# Side-chain substitutions in an antibody Fv directed at a LexA-family repressor

A tryptophan, flanked by nonpolar side chains and bordered by charged ones, marks this site on a LexA-family transcriptional repressor from Clostridiaceae. The binder is an antibody Fv. All structures and binding effects described here are computed predictions, not measurements.

Target, possibly a single domain of the protein: MQEKKDRKLAVLLAIDEFNHKRGYSPTVREIAKLVGVKSSSTVQKYLMDMEVWGMIERQRTLPRALVITDKGKEIIKAYEIVSGKSPGVKTVMSLA

Starting Fv: VH: QVQLVQSGAEVRKPGASVTVSCKTSGYTGDIEVAVWVRQAPGQGLEWMGVINVIRGVPYFAQKFKGRVTLTRDTSTSTVFMELSSLRSDDTAIYYCARLIFIDPLSLGNQAIDFWGQGTLVTVSS VL: DIVMTQSPLSLPVTPGEAASISCRSSQSLLDDDGDNRLDWYLQKPGQSPQLLIYLASNRDTGVPHRFSGSGSGTEFTLKISRVEAEDVGVYYCMQDFQLWTFGQGTKVEIK

Co-folded model of the target and the binder:
Amino acid sequence: MQEKKDRKLAVLLAIDEFNHKRGYSPTVREIAKLVGVKSSSTVQKYLMDMEVWGMIERQRTLPRALVITDKGKEIIKAYEIVSGKSPGVKTVMSLA
Amino acid sequence: QVQLVQSGAEVRKPGASVTVSCKTSGYTGDIEVAVWVRQAPGQGLEWMGVINVIRGVPYFAQKFKGRVTLTRDTSTSTVFMELSSLRSDDTAIYYCARLIFIDPLSLGNQAIDFWGQGTLVTVSS
Amino acid sequence: DIVMTQSPLSLPVTPGEAASISCRSSQSLLDDDGDNRLDWYLQKPGQSPQLLIYLASNRDTGVPHRFSGSGSGTEFTLKISRVEAEDVGVYYCMQDFQLWTFGQGTKVEIK
């Protein structure tokens, strides 16, 4: 069963991990590198979608002013529960 | 029955402002993200903006260059669209609509599924 | 901005005939997750728009199986296998790759 990649979720996870390790927010370019997307415009789309859904907040004129909201953290927790964290585990993509 | 109910028709002169309201039914969780789209007489659909009702954060189509303001009142489950500096070509039906997750297991799958009844705004000079 | 171009803009049909509507985008709508960010809407006369197809090919709940969407990248098609009187209206494609942009609409009417 091919596991479906969700780059938007990967972006959210990358931001969370970066914040925990560094104590500040990643740039768009750093996010693109961390999640393996080809262009910063793709990351900008994902950040825009997540801001629209209230998963992140940012100050558009301030560098590194990106924060994961309580909703964003709940999405991360839900993903961790559903994905099981086990290699080769049945994921939500294998539901039937 | 329609869960998005919009305010009634408006007539304005050029240079004025207009506000269209859109009331959602149910809990705050019924609508989290509201989208605004307009349709000039005999023409197609045009996206104007989007607002997260819970957090109050908006995005706007570039065409409306600070003329559109999106706000909400969470206590009444109402969203508002204000269009300022009206021109005659702003005559249109204005719709509010709901953005939802289509696939809750994929965070990027979204669609605009329920639309209000529309509000005619006529700008005559 | 992504430009969405529909053809034809007017499509008179005889009931029971198939109908096909094309939608072309100025750039690819295929995202890094492999999803084509293209939705289809129907606006029946005097009504608000309603969702038909999301992510190029998935029918929304309650949409009859005579509606099907296909395509990838920049070229997309909505097909109605046998047009019924209730299918009259204006069909719009919409990209969801970079915010939202609608096509011009295709008016389907009974001939």

Heavy- and light-chain residues carry the prefixes H: and L:, and target residues carry none. Numbering is sequential along each chain and follows no antibody scheme.

In the starting model, the heavy chain surrounds the tryptophan, W53, and its neighbour V52, while the light chain meets K4 to R7, T42, K45 and M48. Each trial modifies the baseline, meaning the best design so far.

## Trial 1: H:G108→S and L:D32→P

H:G108 in CDR-H3 hydrogen-bonds to K8 through its backbone, and L:D32 in CDR-L1 rests against T42. The substitutions give a better predicted binder, which becomes the baseline.

The serine hydrogen-bonds to D6, and the proline contacts R7, V37, T42 and Y46. L:R37 also no longer sits near the like charges of K8 and K45. A nonpolar ring plausibly suits the V37 and Y46 surface better than a carboxylate, although either substitution could supply the gain.

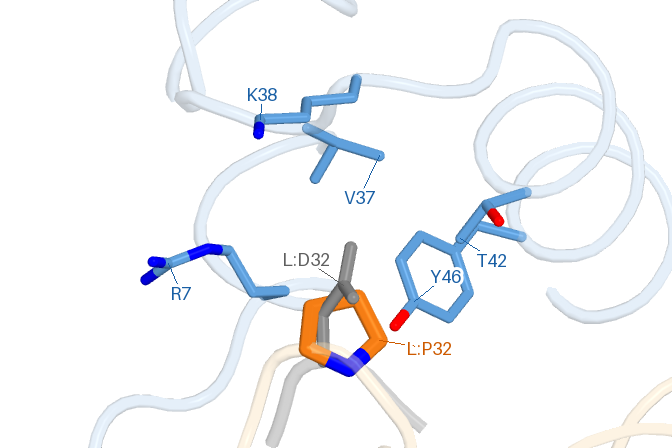
L:D32→P beside R7, V37, T42 and Y46, with the old side chain gray, the new one orange and target residues blue. Dashes in these pictures mark polar contacts in a single prediction; the text follows the consensus of the predictions, so the two can differ.

## Trial 2: H:F101→H and H:S108→E

In CDR-H3, H:F101 lies against W53 and M55, and H:S108 bonds to D6. With both substitutions present, the Fv's hold is expected to loosen greatly, so the baseline stays.

The variant cannot be placed reliably. Histidine may be too polar for the W53 patch, and glutamate may be repelled by D6.

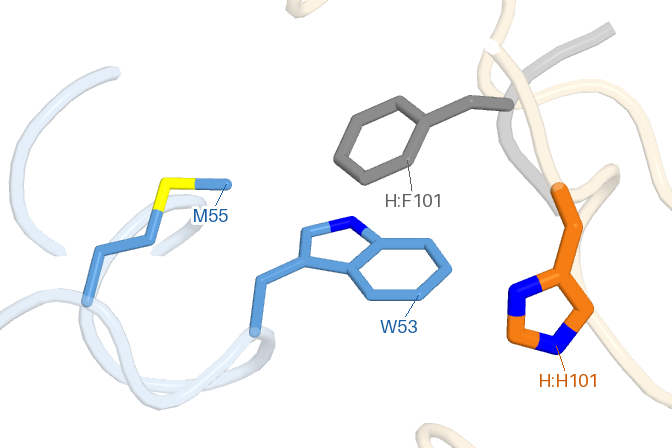
H:F101→H beside W53 and M55, with the variant laid onto the baseline pose.

## Trial 3: H:L99→V and H:I100→L

At the start of CDR-H3, H:L99 presses on W53, which H:I100 only grazes. Predicted affinity after these substitutions stands far below the baseline's, and neither is kept.

No dependable binding geometry emerges. Both changes look conservative, but the shorter, β-branched valine may fit poorly against the tryptophan or reshape the loop.

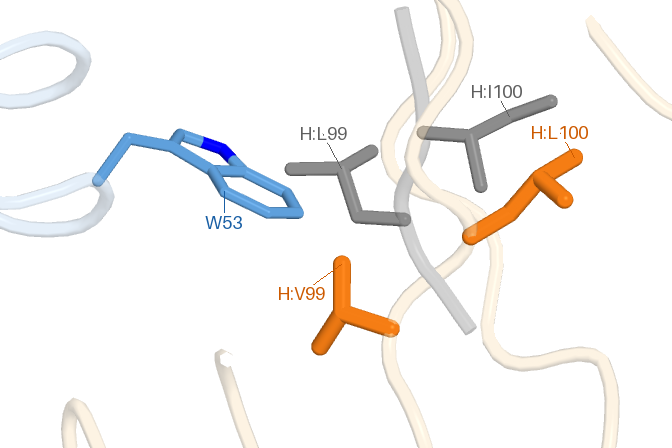
H:L99→V and H:I100→L beside W53.

## Trial 4: H:E32→L, H:F101→G and L:D33→N

H:E32 in CDR-H1 touches W53 and forms a salt bridge with K71, while H:F101 covers W53 and M55. L:D33 contacts the like-charged D6 and hydrogen-bonds to the R7 backbone. The computed effect on binding is strongly detrimental, and the set is dropped.

The new contacts are uncertain. Losing both an aromatic ring and a salt bridge probably outweighs any relief of repulsion near D6.

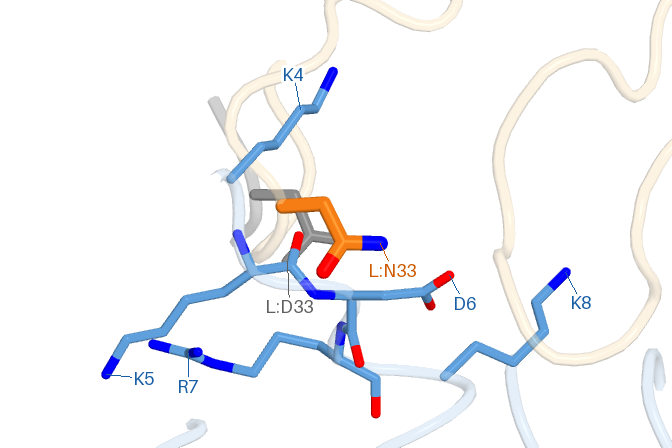
L:D33→N beside K4 to K8, with the variant laid onto the baseline pose.

## Trial 5: H:V57→Y, H:I100→L and H:S108→N

H:V57 in CDR-H2 leans on E51, H:I100 skims W53, and H:S108 bonds to D6. Against the baseline, the variant is predicted to be far worse and is set aside.

Tyrosine hardly meets E51, and leucine remains marginal at W53. Asparagine loses the D6 bond and only brushes K8 and Y46, while L:R37 again approaches K45. The larger side chains may fit poorly where compact ones make direct contact.

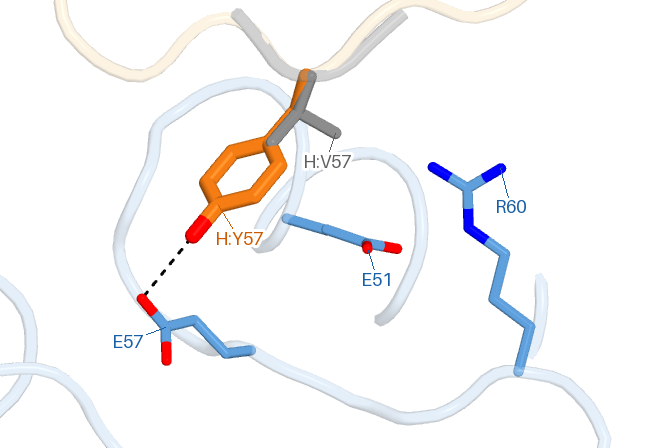
H:V57→Y beside E51, E57 and R60.

## Trial 6: H:F101→H and H:L107→W

H:F101 contacts W53 and M55. In the same loop, H:L107 nestles among K8, L9, M55 and I75, with its backbone hydrogen-bonded to D6 and K8. The pair yields a much worse predicted binder and is not retained.

Modelling finds no trustworthy placement. Tryptophan may crowd the leucine's niche, while histidine offers the adjoining patch less nonpolar surface.

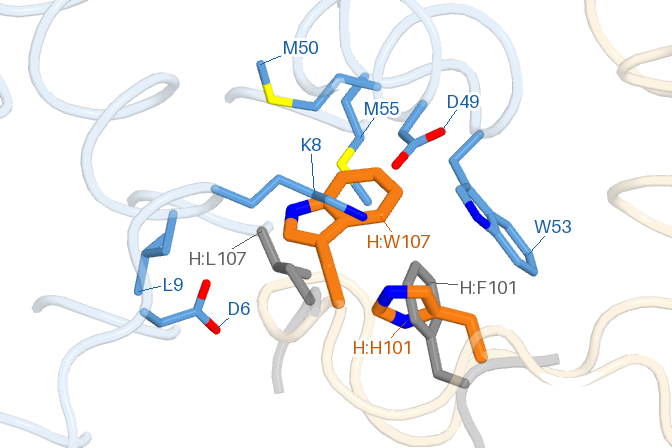
H:L107→W and H:F101→H near K8, L9, W53 and M55, with the variant laid onto the baseline pose.

## Trial 7: H:V57→P, H:L99→A and H:L107→F

H:V57 meets E51, H:L99 meets W53, and H:L107 fills the niche by L9 and I75. With these substitutions, the modelled grip loosens sharply, and the baseline stands.

Proline and alanine still touch E51 and W53, respectively. Phenylalanine keeps K8, L9 and M55 but loses I75 and the backbone bonds, and H:S108 releases D6. The ring may be prying CDR-H3 from its polar partners, though its effect is not isolated.

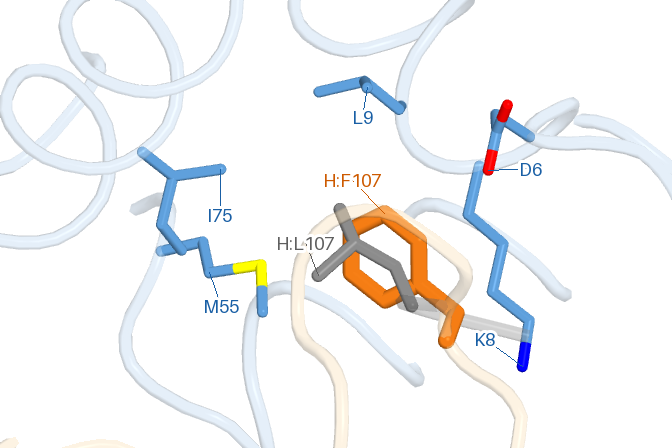
H:L107→F among D6, K8, L9, M55 and I75.

## Trial 8: H:L107→A and L:F97→M

H:L107 occupies its largely nonpolar niche, whereas L:F97 in CDR-L3 scarcely reaches K45. Computed affinity falls below that of the baseline, which is retained.

Alanine keeps only the backbone bond to D6, and methionine is as peripheral as the ring it replaces. The vacated niche is the likely cost, and a new contact between H:L105 and V82 apparently does not repay it.

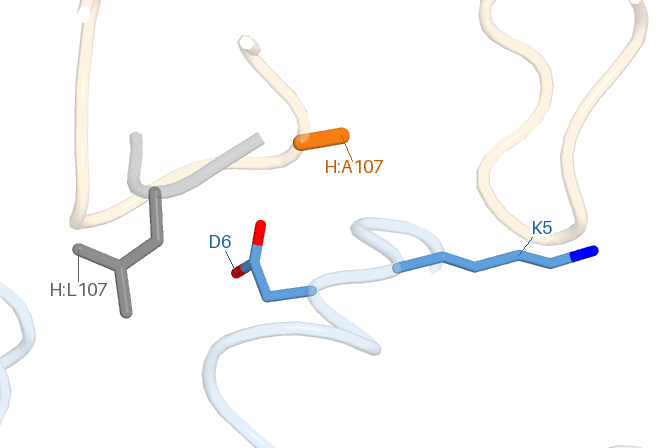
H:L107→A beside K5 and D6, with the baseline laid onto the new pose.

## Trial 9: H:R55→L, H:Y59→W and L:D96→E

In CDR-H2, H:R55 touches G54 and T69 and forms a salt bridge with E57. H:Y59 lies across M48, E51, V52 and R60, hydrogen-bonding to E51, R58 and R60. L:D96 in CDR-L3 grazes K45. The predicted effect is detrimental, and the substitutions are discarded.

Leucine touches G54 and E57 without pairing charges, and glutamate finds no stable partner. Tryptophan retains only packing with E51 and V52. The lost polar interactions probably explain the decline, despite a new salt bridge from L:D33 to R7.

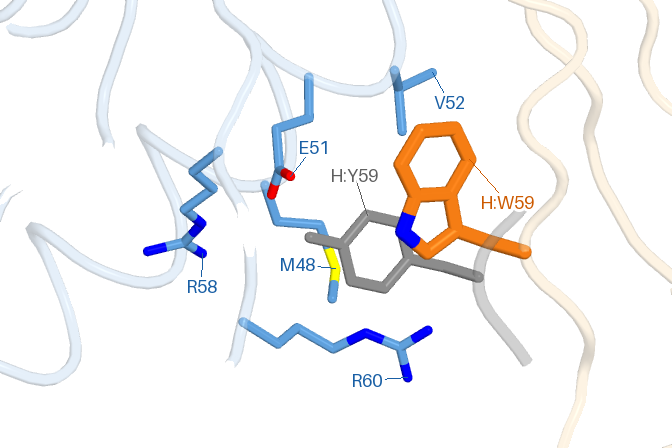
H:Y59→W among M48, E51, V52, R58 and R60.

## Trial 10: H:E32→L, H:F101→G and H:S106→R

H:E32 engages W53 and K71, H:F101 covers W53 and M55, and H:S106 in CDR-H3 hydrogen-bonds to D6. Relative to the baseline, predicted binding is far worse, and nothing carries forward.

The complex is too uncertain to assign contacts. Arginine could in principle pair with D6, but the substitutions shared with trial 4 again suggest a cost to stripping contacts around W53.

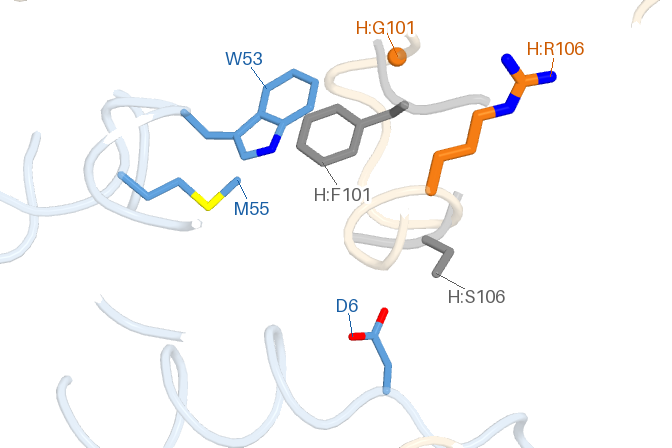
H:F101→G and H:S106→R near D6, W53 and M55.

## Trial 11: H:I100→N and H:I102→M

Within CDR-H3, H:I100 only skims W53, and H:I102 has no persistent target contact. The result is a better predicted binder and a new baseline.

Asparagine likewise skims W53, methionine stays clear of the target, and H:N52 loses its packing against V52. The contacts do not explain the gain, which might instead reflect the loop's conformation.

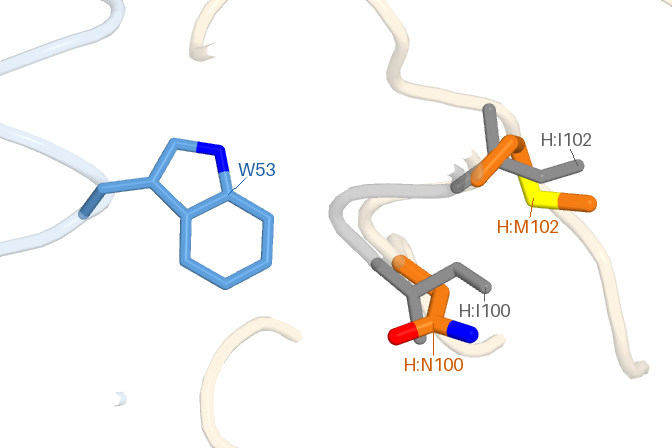
H:I100→N and H:I102→M near W53.

## Trial 12: H:F101→R and H:L105→F

H:F101 now contacts W53, M55 and M93, while H:L105, further along CDR-H3, touches T91. With both replaced, the hold is predicted to weaken greatly, and the baseline is unchanged.

Arginine keeps W53 but loses the methionines, and the new phenylalanine meets V82 instead of T91. A charged side chain probably matches the methionine-lined patch poorly, although the second substitution may contribute.

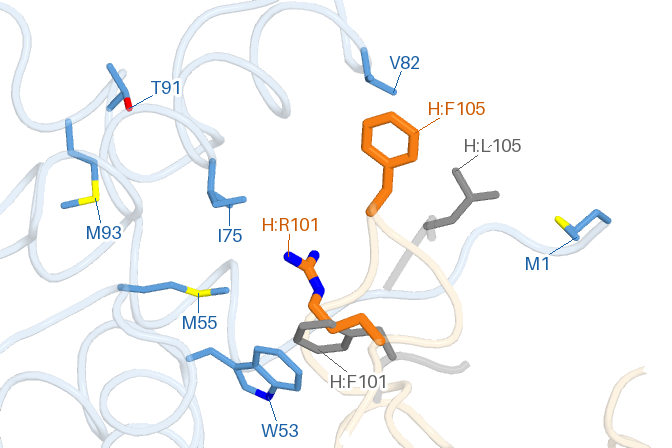
H:F101→R and H:L105→F near W53, M55, V82, T91 and M93.

## Trial 13: H:I31→D, H:P58→T and L:D60→F

These residues lie in CDR-H1, CDR-H2 and CDR-L2, respectively, and none contacts the target consistently. Predicted affinity stands above the baseline's, and all three substitutions carry forward.

H:D31 takes over from H:E32, touching W53 and forming the salt bridge with K71. The H:T58 backbone hydrogen-bonds to R60, while L:F60 makes no lasting contact. Elsewhere, H:Q110 bonds to D49 and L:D35 pairs with K4, although H:R55 loses E57. The gain may come from this rearranged polar network and cannot be assigned to one substitution.

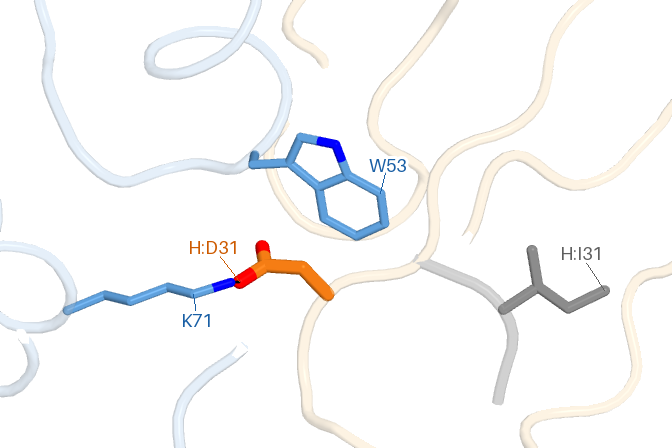
H:I31→D beside W53 and K71, with the previous baseline laid onto the new pose.

## Trial 14: H:R55→K and H:L99→M

H:R55 rests on G54, and H:L99 on W53. The modelled effect on binding is unfavorable, so the pair is dropped.

Lysine forms a salt bridge with E57 and methionine still meets W53, but H:D31 loses its contact with that ring. Methionine may disturb the fit around the tryptophan by more than the added charge pair recovers.

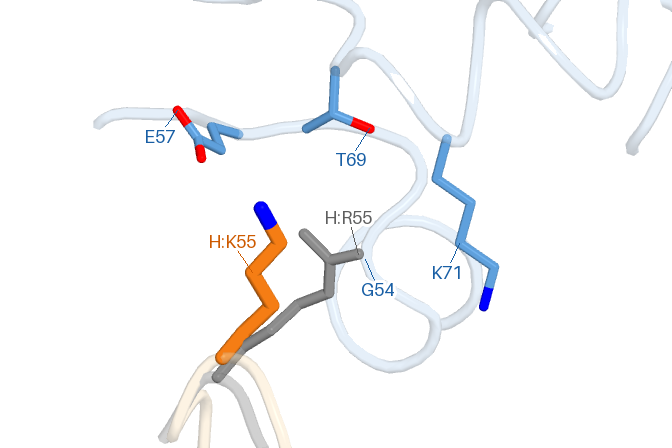
H:R55→K near G54, E57, T69 and K71.

## Trial 15: H:D31→N, H:T58→P and L:P32→D

H:D31 engages W53 and K71, H:T58 bonds to R60, and L:P32 contacts R7, V37, T42 and Y46. Compared with the baseline, the variant is computed to be far worse and is rejected.

Asparagine disengages from the target, and L:D32 keeps only R7 and V37. Proline preserves the backbone bond to R60, so that bond does not require threonine. The lost K71 salt bridge and reduced light-chain packing are likelier causes, along with contacts lost elsewhere at K45, M48 and D49.

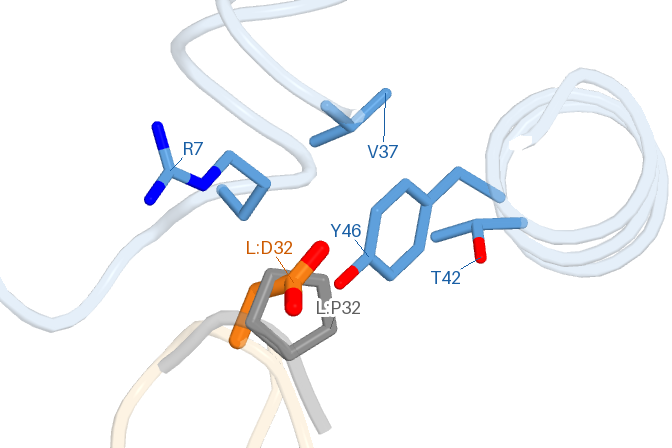
L:P32→D beside R7, V37, T42 and Y46.

## Trial 16: H:F101→Y, H:S106→W and L:D33→Y

H:F101 lies on W53, H:S106 brushes D6 and M93, and L:D33 bonds to the R7 backbone beside D6. With these aromatic replacements, the expected hold loosens markedly, and the baseline remains.

The Fv shifts on the target. H:Y101 meets M55 instead of W53, and H:W106 has no stable partner. L:Y33 touches K5, R7, A10 and Y46 without the hydrogen bond, while L:P32 loses T42 and Y46. The added bulk appears to displace existing contacts.

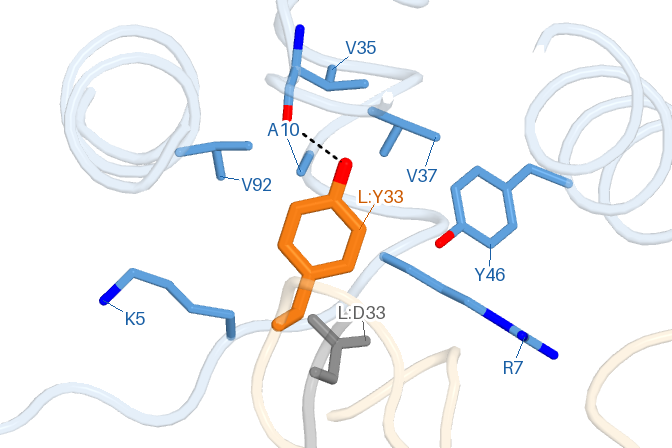
L:D33→Y near K5, R7, A10 and Y46.

## Trial 17: H:Y59→I and L:D96→R

H:Y59 combines packing with hydrogen bonds to E51, R58 and R60, and the L:D96 backbone bonds to K45. Predicted affinity lies far below the baseline's, and neither substitution is adopted.

No reliable bound arrangement is found. Isoleucine lacks the tyrosine's ring and hydroxyl, and arginine may be repelled by K45.

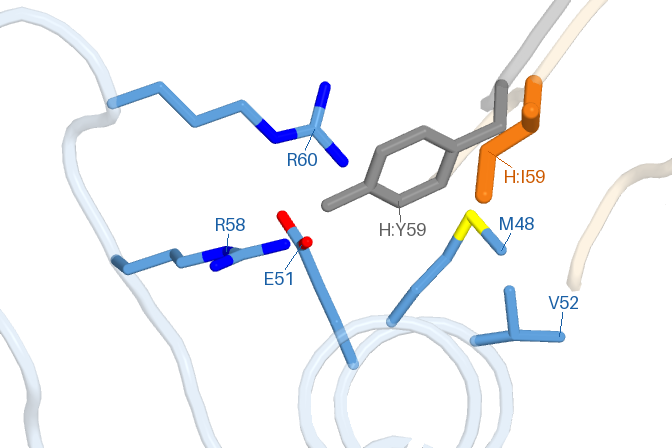
H:Y59→I among M48, E51, V52, R58 and R60.

## Trial 18: H:T58→Q and H:L99→A

H:T58 bonds to R60 through its backbone, and H:L99 supports W53. The predicted effect is severely detrimental, leaving the baseline in place.

The variant's position on the target is unresolved. Trimming the leucine is a plausible cause, consistent with trials 3 and 7, but an effect of glutamine cannot be excluded.

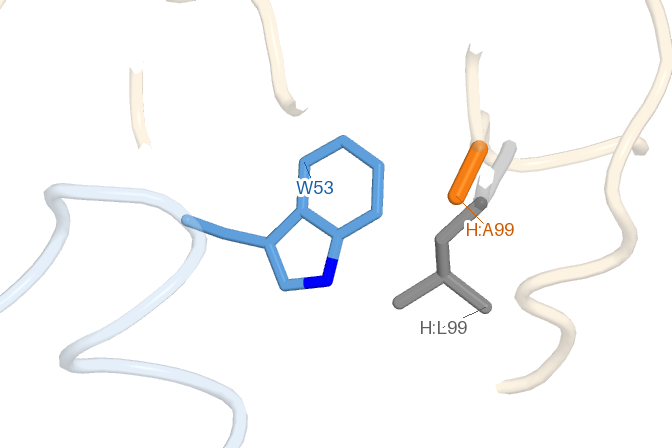
H:L99→A beside W53.

## The resulting design

The best design is that of trial 13, which is predicted to bind far better than the starting Fv. It carries H:I31→D, H:P58→T, H:I100→N, H:I102→M, H:G108→S, L:D32→P and L:D60→F.

Final Fv: VH: QVQLVQSGAEVRKPGASVTVSCKTSGYTGDDEVAVWVRQAPGQGLEWMGVINVIRGVTYFAQKFKGRVTLTRDTSTSTVFMELSSLRSDDTAIYYCARLNFMDPLSLSNQAIDFWGQGTLVTVSS VL: DIVMTQSPLSLPVTPGEAASISCRSSQSLLDPDGDNRLDWYLQKPGQSPQLLIYLASNRFTGVPHRFSGSGSGTEFTLKISRVEAEDVGVYYCMQDFQLWTFGQGTKVEIK

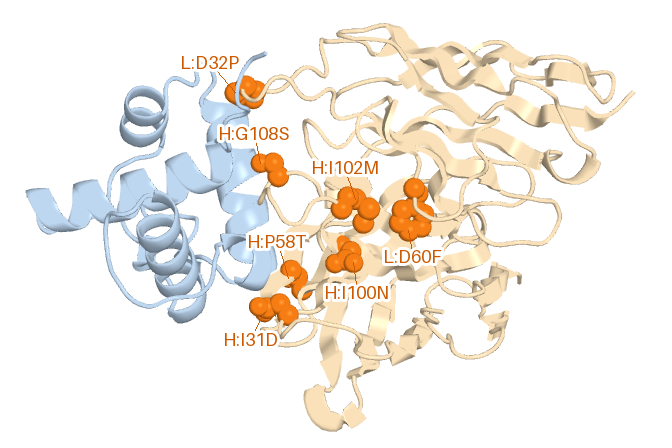
The whole final complex, with the target pale blue, the binder pale orange and side chains that differ from the start as orange spheres.

## What the target favors in a binder

Every trial combines substitutions, so preferences at single positions are inferences. The predictions favor close nonpolar packing around V52 and W53, supplied by H:V33, H:V50, H:L99 and H:F101. They also favor leucine at H:107, which fits against L9 and M55 while its backbone bonds to D6 and K8.

Around this core, the favored design has an acidic side chain within reach of K71 (H:D31) and a tyrosine bonded to E51, R58 and R60 (H:Y59). H:Q110 bonds to D49 and W53, the small H:S108 bonds to D6, and the compact L:P32 sits against V37, T42 and Y46. Positions with little direct contact, such as H:100 and H:102, also offer room for predicted gains.

The predictions disfavor variants that shorten or lengthen H:L99, make H:F101 polar or remove its ring, resize H:L107, or replace H:Y59. They also argue against extra bulk near D6 and R7, and against trading an established hydrogen bond for a larger side chain.